The target was DNA-directed RNA polymerase subunit beta from Rhizobium.

Target sequence: MAIDALPASAQQIGLLVVIDTASVKAHYKPNSHFEHPQPINHESQFMICTGSRGQVTGQCSSDLSFHANVGDSVSFAGTSVYSNSEDAVILCGITHASGDQVFNRFHANYAARDRAAFPDPNSGNGLPALHKRLTFSTYDAGVRCSGTAKLYVRFALYKLAEDGQTQKLYGYFQWDPQITVS

Starting minibinder: MTTAEKIIEAIKQGDLSEAGELVENAPVDELLSIADQLRKYGKEHAPGLSKEQMAAFLGVALEAEILNYRRRNQ

Predicted complex (target, then binder):
């Protein structure tokens, strides 16, 4: 991914979302309709704020407050409590739900390492390496003003299938965390 | 103490601002190792960690990984 350089005075604030996918699956049924994600409660999502310009309140919650200046960037990224190695989470949409227009429109930024090296299981010692494209994504927006907004954060949950090899779609889910910027 | 050990201690003390600063200031060459160490620590100590602490270890590890990709691609 080509990542735009921040201006010398701008800050990038990270909002790192960790999903307790076992809890989501225990309380909500599978679904396959991207356009109609299942709304869920706030009990399974932990948001970690890094890079705030001041004190953060509500760490690990869905009611998060931090400090930023107009023109700073906010970047959402998501993972499961398994670091996507069993159940996996992919953030797939962030939109304004209600409240102040704190953020510009969120957009997905994708990064790839086109030839990440992995051991070759068909070799005697892992070599020569297999090369595969490794990807990740964030959802980024500029801070437009201070205030309080609710956002819809949508994610796909993939569960590890019985073969221990395939991560299969379990469903699309959405919740509405509250974000306050001072 | 190593950077990863400092980050682990900050998270255990509930100081996620310090953890974030340590990640932001880490050399790009260390970021993936830091991410791996945080995930490993969380996994090995899971019985004694709160859900919030576990999420903090995994979230800060994700941040380190993202910073590595961003800085390598500048």
């Amino acid at each position: 991914m080509a990542i735009d350089a921040l201006p010398a005075s701008a800050q990038q604030i990270g909002l790192l979302v960790v999903i307790d996918t076992a809890s989501v699956k225990a309380h909500y049924k599978p679904n396959s309709h991207f356009e109609h994600p299942q709304p869920i409660n706030h009990e399974s999502q932990f948001m970690i704020c890094t890079g705030s310009r001041g004190q953060v309140t509500g760490q690990c919650s869905s009611d998060l407050s931090f400090h930023a200046n107009v023109g700073d960037s906010v970047s959402f990224a998501g993972t499961s409590v398994y670091s996507n190695s069993e159940d996996a989470v992919i953030l797939c949409g962030i939109t304004h739900a209600s409240g102040d227009q704190v953020f510009n429109r969120f957009h997905a930024n994708y990064a790839a390492r086109d030839r990440a090296a992995f051991p070759d299981p068909n070799s005697g010692n892992g070599l020569p390496a297999l090369h595969k494209r490794l990807t990740f994504s964030t959802y980024d927006a500029g801070v437009r003003c201070s205030g309080t907004a609710k956002l819809y954060v949508r994610f796909a949950l993939y569960k590890l299938a019985e073969d221990g090899q395939t991560q299969k779609l379990y469903g699309y889910f959405q919740w509405d965390p509250q974000i306050t910027v001072s | 103490m190593t950077t990863a050990e400092k980050i682990i201690e900050a998270i255990k003390q509930g100081d996620l601002s310090e953890a974030g600063e340590l990640v932001e200031n880490a050399p790009v060459d260390e970021l993936l190792s830091i991410a791996d160490q945080l995930r490993k620590y969380g996994k090995e100590h899971a019985p004694g960690l709160s859900k919030e602490q576990m999420a903090a270890f995994l979230g800060v590890a994700l941040e380190a990984e993202i910073l590595n990709y961003r800085r390598r691609n500048q």

Every structure and binding outcome described here was computed rather than measured in an experiment.

The first variant, N68E, changed Asn68 in the binder's helix 4, which had hydrogen-bonded to target Arg113. The mutation was predicted to improve binding, and the variant became the incumbent. Glu68 formed a salt bridge with that arginine, while binder Tyr69 shifted from target Arg113 to Ala111. A negative carboxylate probably suited the positive guanidinium better than a neutral amide had.

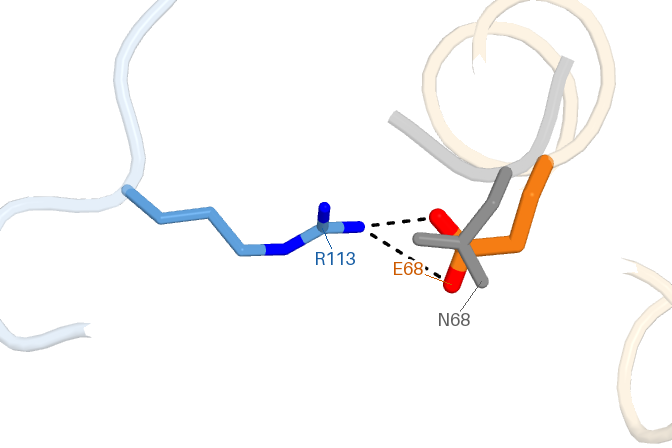
N68E beside target Arg113, with the old side chain gray, the new one orange and the target blue. Throughout, dashed lines are the polar contacts of just the one model drawn; only those that persist from model to model count as bonds in the text.

In helix 2, L16M replaced a leucine resting against target Gln59. Predicted binding was essentially unchanged, so the leucine stayed. Methionine kept the same contact, as might be expected of a similarly sized nonpolar side chain.

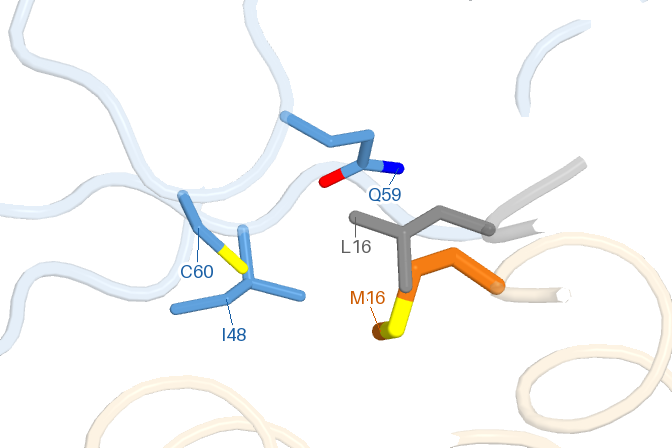
L16M with target Ile48, Gln59 and Cys60.

S17N altered the neighboring serine, which had no steady contact with the target. This was predicted to improve binding and was carried forward. Asn17 lay against target Val56 and hydrogen-bonded to its backbone and to Gln59, suggesting that the longer amide reached partners that serine could not. Binder Glu24 also gained contacts with target Thr50 and Gly51, which may have contributed.

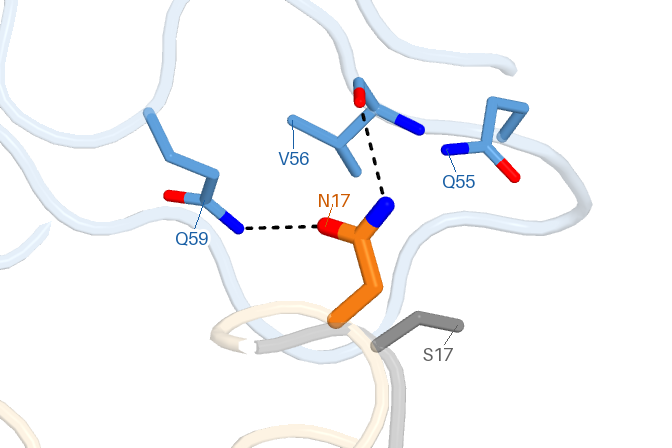
S17N with target Gln55, Val56 and Gln59.

N17M+R39N+A55Y changed that new asparagine along with Arg39 in helix 3, which hydrogen-bonded to target Ser83, and Ala55 in helix 4, which sat against target Val18 and Phe46. The combination was predicted to impair binding severely and was dropped. No reliable bound arrangement emerged. Tyrosine may have been too large for the alanine's space, and methionine could not replace the hydrogen bonds of Asn17, but no mutation could be blamed individually.

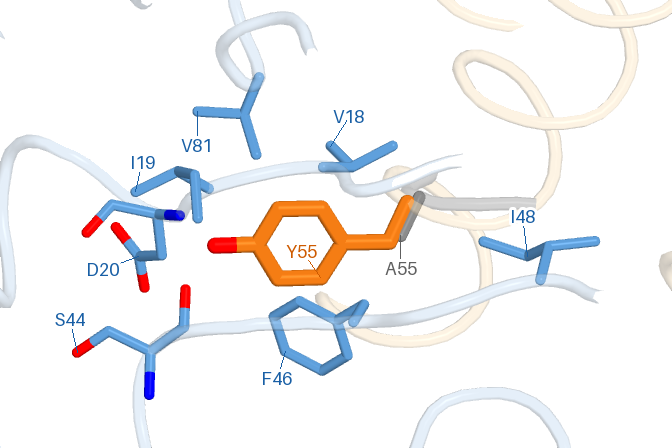
A55Y laid onto the incumbent's pose, near target Val18, Asp20, Phe46 and Ile48.

In E24Y+M54K+L58A, the outgoing Glu24 of helix 2 had hydrogen-bonded to target Thr50 and touched Gly51. In helix 4, Met54 had lacked a steady partner, while Leu58 had met target Val18 and Val81. Together the mutations were predicted to improve binding, and all three entered the incumbent. Tyr24 lay across target Thr50 and Gly51 and hydrogen-bonded to the backbone of Gln12. Lys54 grazed target Val81, and Ala58 retained only the Val81 contact. Elsewhere, binder Arg39 settled against target Ser83, and binder Asn17 lost its packing with target Val56. Tyrosine's pairing of a broad ring with a hydroxyl offered a plausible explanation, although its effect was not isolated.

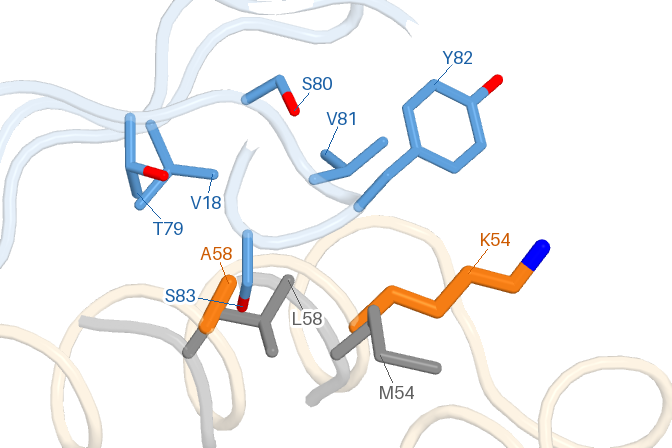
L58A and M54K near target Val18, Val81 and Ser83.

A58H put histidine in place of the alanine touching target Val81. It made no appreciable difference to predicted binding and was not kept. His58 contacted target Val81 and Tyr82, with hydrogen bonds to the Val81 backbone and Ser83. Those bonds may only have repaid the cost of stripping water from the polar groups.

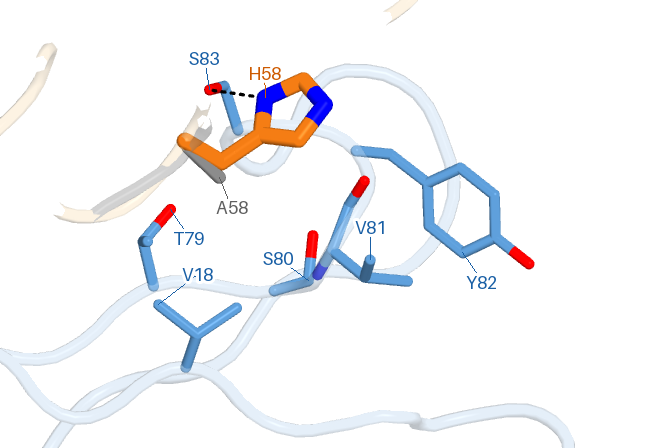
A58H with target Val81, Tyr82 and Ser83.

Binder Lys51, which formed a salt bridge with target Asp20 and leaned on Phe46, was the helix 4 site of K51Q. Modelled binding held level, and the incumbent stood. Gln51 lost the phenylalanine contact but hydrogen-bonded to Asp20, so a neutral donor appeared sufficient.

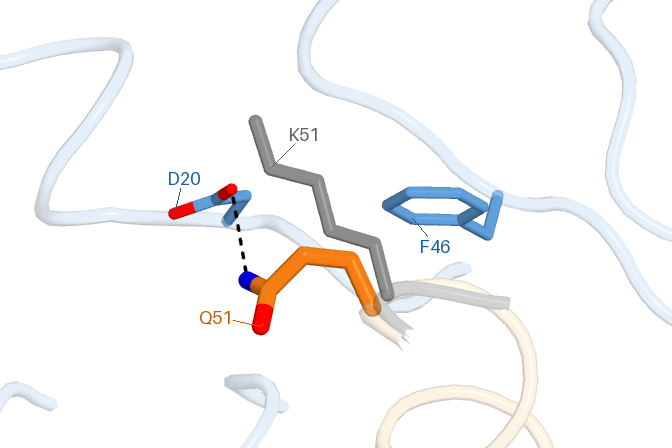
K51Q with target Asp20 and Phe46.

G59E added a side chain where helix 4 only brushed target Leu16, Val18 and Ile48. It was predicted to impair binding greatly and was rejected. The complex could not be modelled with confidence. Glutamate probably pushed both bulk and an unpaired charge into a close, hydrophobic space.

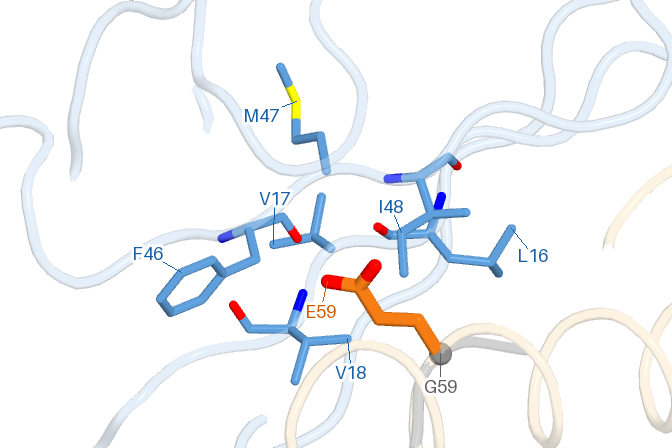
G59E laid onto the incumbent's pose, among target Leu16, Val18 and Ile48.

A56M lengthened a helix 4 alanine that lightly touched target Ile48. The prediction was neutral, leaving Ala56 in place. Met56 reached target Ile48 and Cys60, but binder Leu16 lost its contact with Cys60, and binder Lys51 and Glu52 lost theirs with target Phe46. Gains and losses plausibly cancelled.

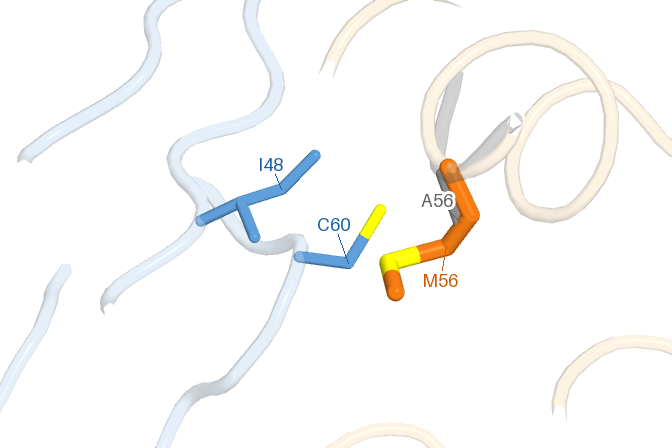
A56M with target Ile48 and Cys60.

E63F replaced a helix 4 glutamate that lay against target Leu16 and Thr50 and hydrogen-bonded to the threonine. This variant was predicted to impair binding and was set aside. Phe63 touched target Gly14, Leu16 and Thr50 but could not make the hydrogen bond, and binder Tyr24 lost contact with Thr50. These losses apparently outweighed new contacts from binder Ala46 to target Tyr82 and from binder Ala58 to target Val18.

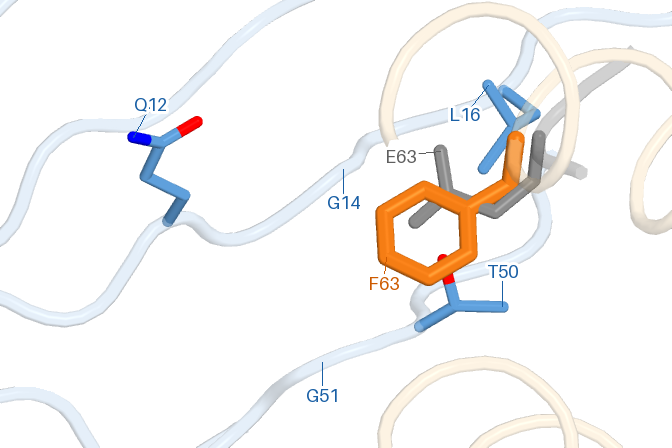
E63F with target Gly14, Leu16 and Thr50.

R39K exchanged the arginine that both touched and hydrogen-bonded to target Ser83 for lysine. Computed binding stayed about the same, and arginine was retained. Lys39 still met the serine without the hydrogen bond, implying that the bond contributed little.

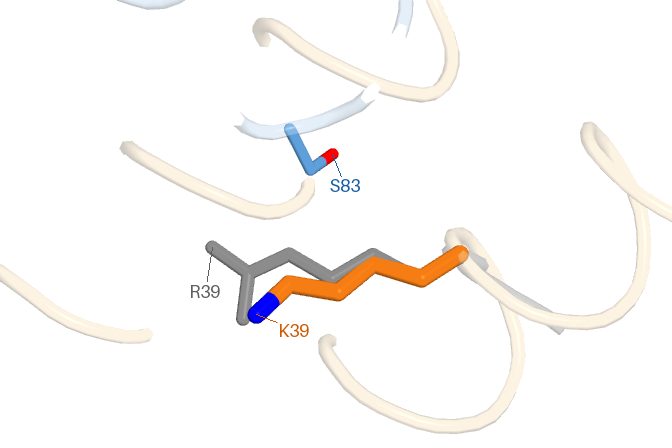
R39K beside target Ser83.

K51M+A55W+R70S spanned helix 4. Lys51 had engaged target Asp20 and Phe46, and Ala55 target Val18 and Phe46. Arg70 had touched target Ile3, hydrogen-bonded to Gln12, Ser75 and Thr138, and formed a salt bridge with Asp140. The set was predicted to impair binding sharply and was discarded. With no trustworthy pose, the cause remained uncertain. Polar partners were removed, but this variant also shared a large aromatic at position 55 with N17M+R39N+A55Y, making crowding there a reasonable suspect.

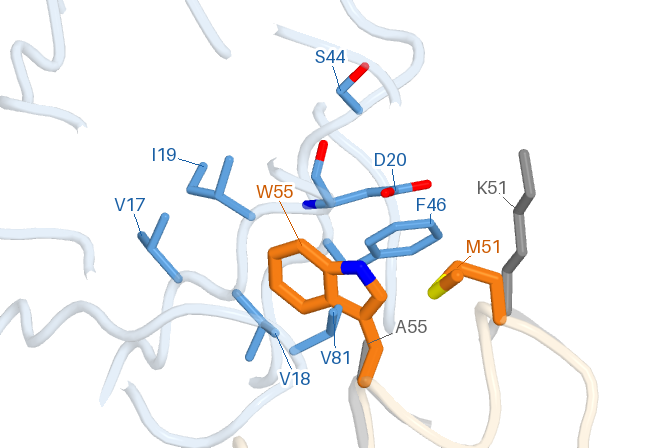
A55W and K51M laid onto the incumbent's pose, near target Val18, Asp20 and Phe46.

R39Q removed the charge from the binder residue bonded to target Ser83. Binding was predicted neither to improve nor to suffer, so the incumbent remained. Gln39 still touched the serine, while binder Lys43 gained contact with target Tyr82 and a salt bridge to Glu86, and binder Ala58 reached target Val18. Either the charge at position 39 mattered little or these contacts compensated.

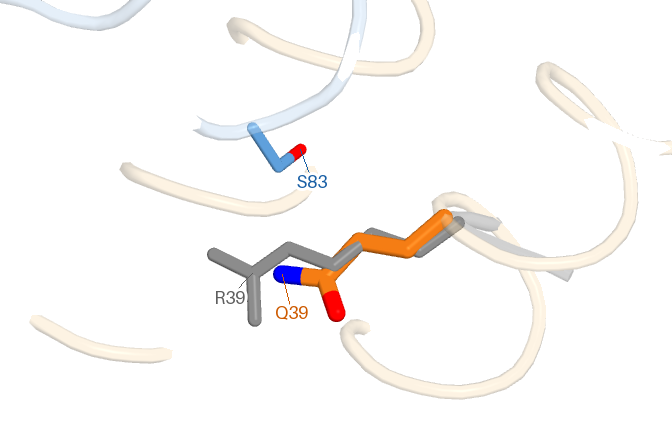
R39Q beside target Ser83.

G59W placed tryptophan at the glycine that skimmed target Leu16, Val18 and Ile48. The mutation was predicted to impair binding drastically, and glycine stayed. No dependable complex was obtained. Since a hydrophobic side chain fared as poorly as a charged one, size was the likelier shared problem: glycine seemingly let the helix lie close to the target's strands.

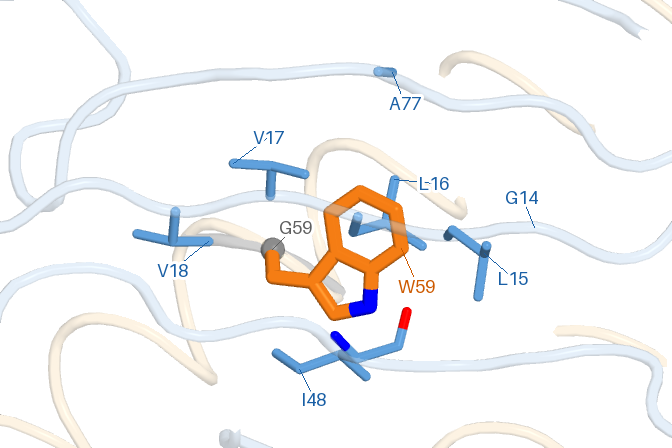
G59W laid onto the incumbent's pose, among target Leu16, Val18, Ile48 and Ala77.

R70Q shortened the arginine that reached target Ile3, Gln12, Ser75, Thr138 and Asp140. Predicted binding hardly moved, and the mutation was not adopted. Gln70 made only glancing contact with Gln12 and Ser75. The contacts did not explain why losing so extensive a network cost so little.

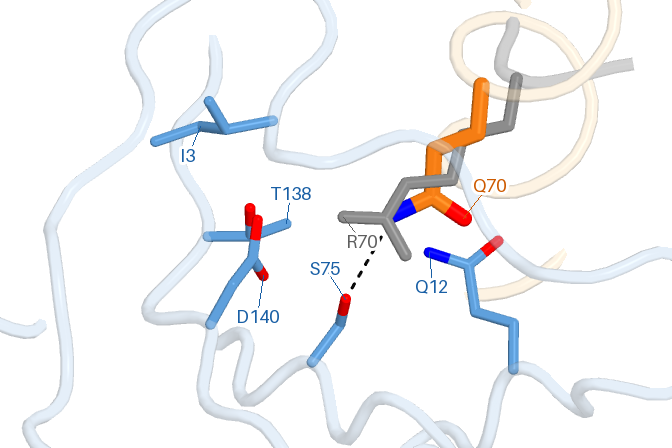
R70Q with target Ile3, Gln12, Ser75, Thr138 and Asp140.

I66Q introduced an amide where Ile66 of helix 4 rested on target Thr138. The variant was predicted to bind about as well as the incumbent, which was kept. Gln66 met target Ala77 instead, and binder Arg70 lost its hydrogen bond to Thr138. The site apparently did not require a strictly nonpolar residue.

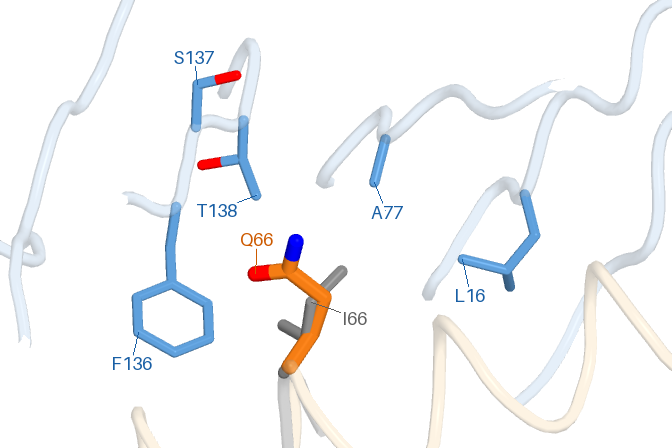
I66Q with target Ala77, Phe136 and Thr138.

A58V enlarged the alanine next to target Val81. Expected binding was again unchanged, and alanine remained. Val58 touched target Val18, Val81 and Ser83, while binder Tyr69 regained target Arg113 and binder Leu62 lost target Gly78. With alanine, histidine and valine performing alike, extra contact at position 58 seemed to bring no net benefit.

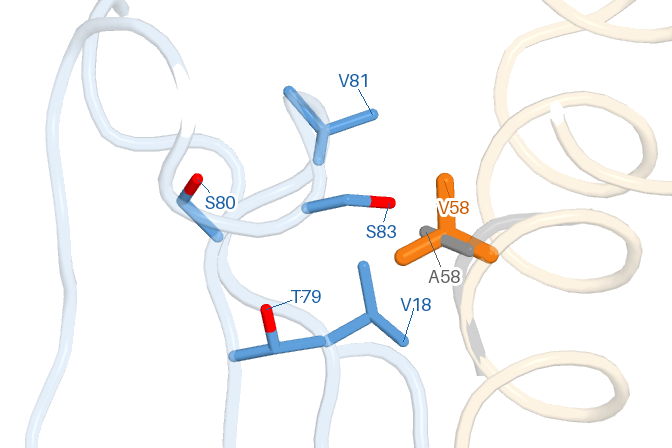
A58V with target Val18, Val81 and Ser83.

The best design overall carried S17N+E24Y+M54K+L58A+N68E. It had a confidently modelled interface and was predicted to bind far better than the starting design.

Final sequence: MTTAEKIIEAIKQGDLNEAGELVYNAPVDELLSIADQLRKYGKEHAPGLSKEQKAAFAGVALEAEILEYRRRNQ

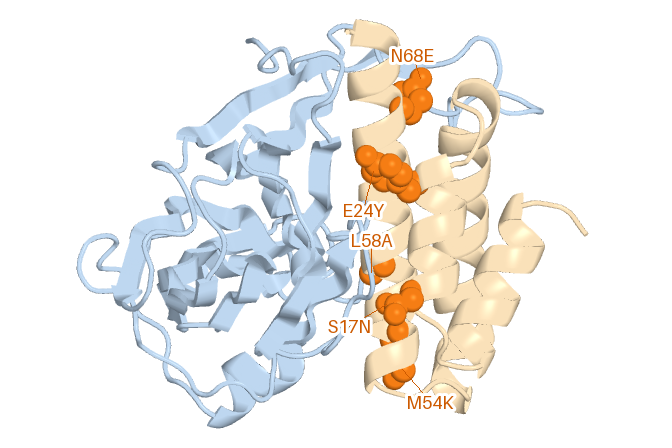
The whole final complex, with the target pale blue, the binder pale orange and the side chains that differ from the start as orange spheres.

The predictions favored a binder whose helix 4 lay close against the target's strands. Binder Ala55, Gly59 and Leu62 covered a hydrophobic surface that included target Leu16, Val18, Phe46, Ile48 and Ala77. Binder Glu52 and Tyr69 extended the contact on either side, although they, like Leu62, were never varied. Around this core, the preferred side chains were an acid at position 68 facing target Arg113, an amide at 17 reaching target Val56 and Gln59, and a hydrogen-bonding glutamate at 63 beside target Thr50. Tyrosine at 24 was favored as part of a group with Lys54 and Ala58.

Binder positions 16, 39, 51, 56, 58, 66 and 70 tolerated the single substitutions tried, even when contacts came or went. The predictions argued against large side chains at 59, against phenylalanine at 63 and, less certainly because they appeared only in combinations, against bulky aromatics at 55. Overall, they favored small residues where the helix approached most closely, with well-matched polar partners around them.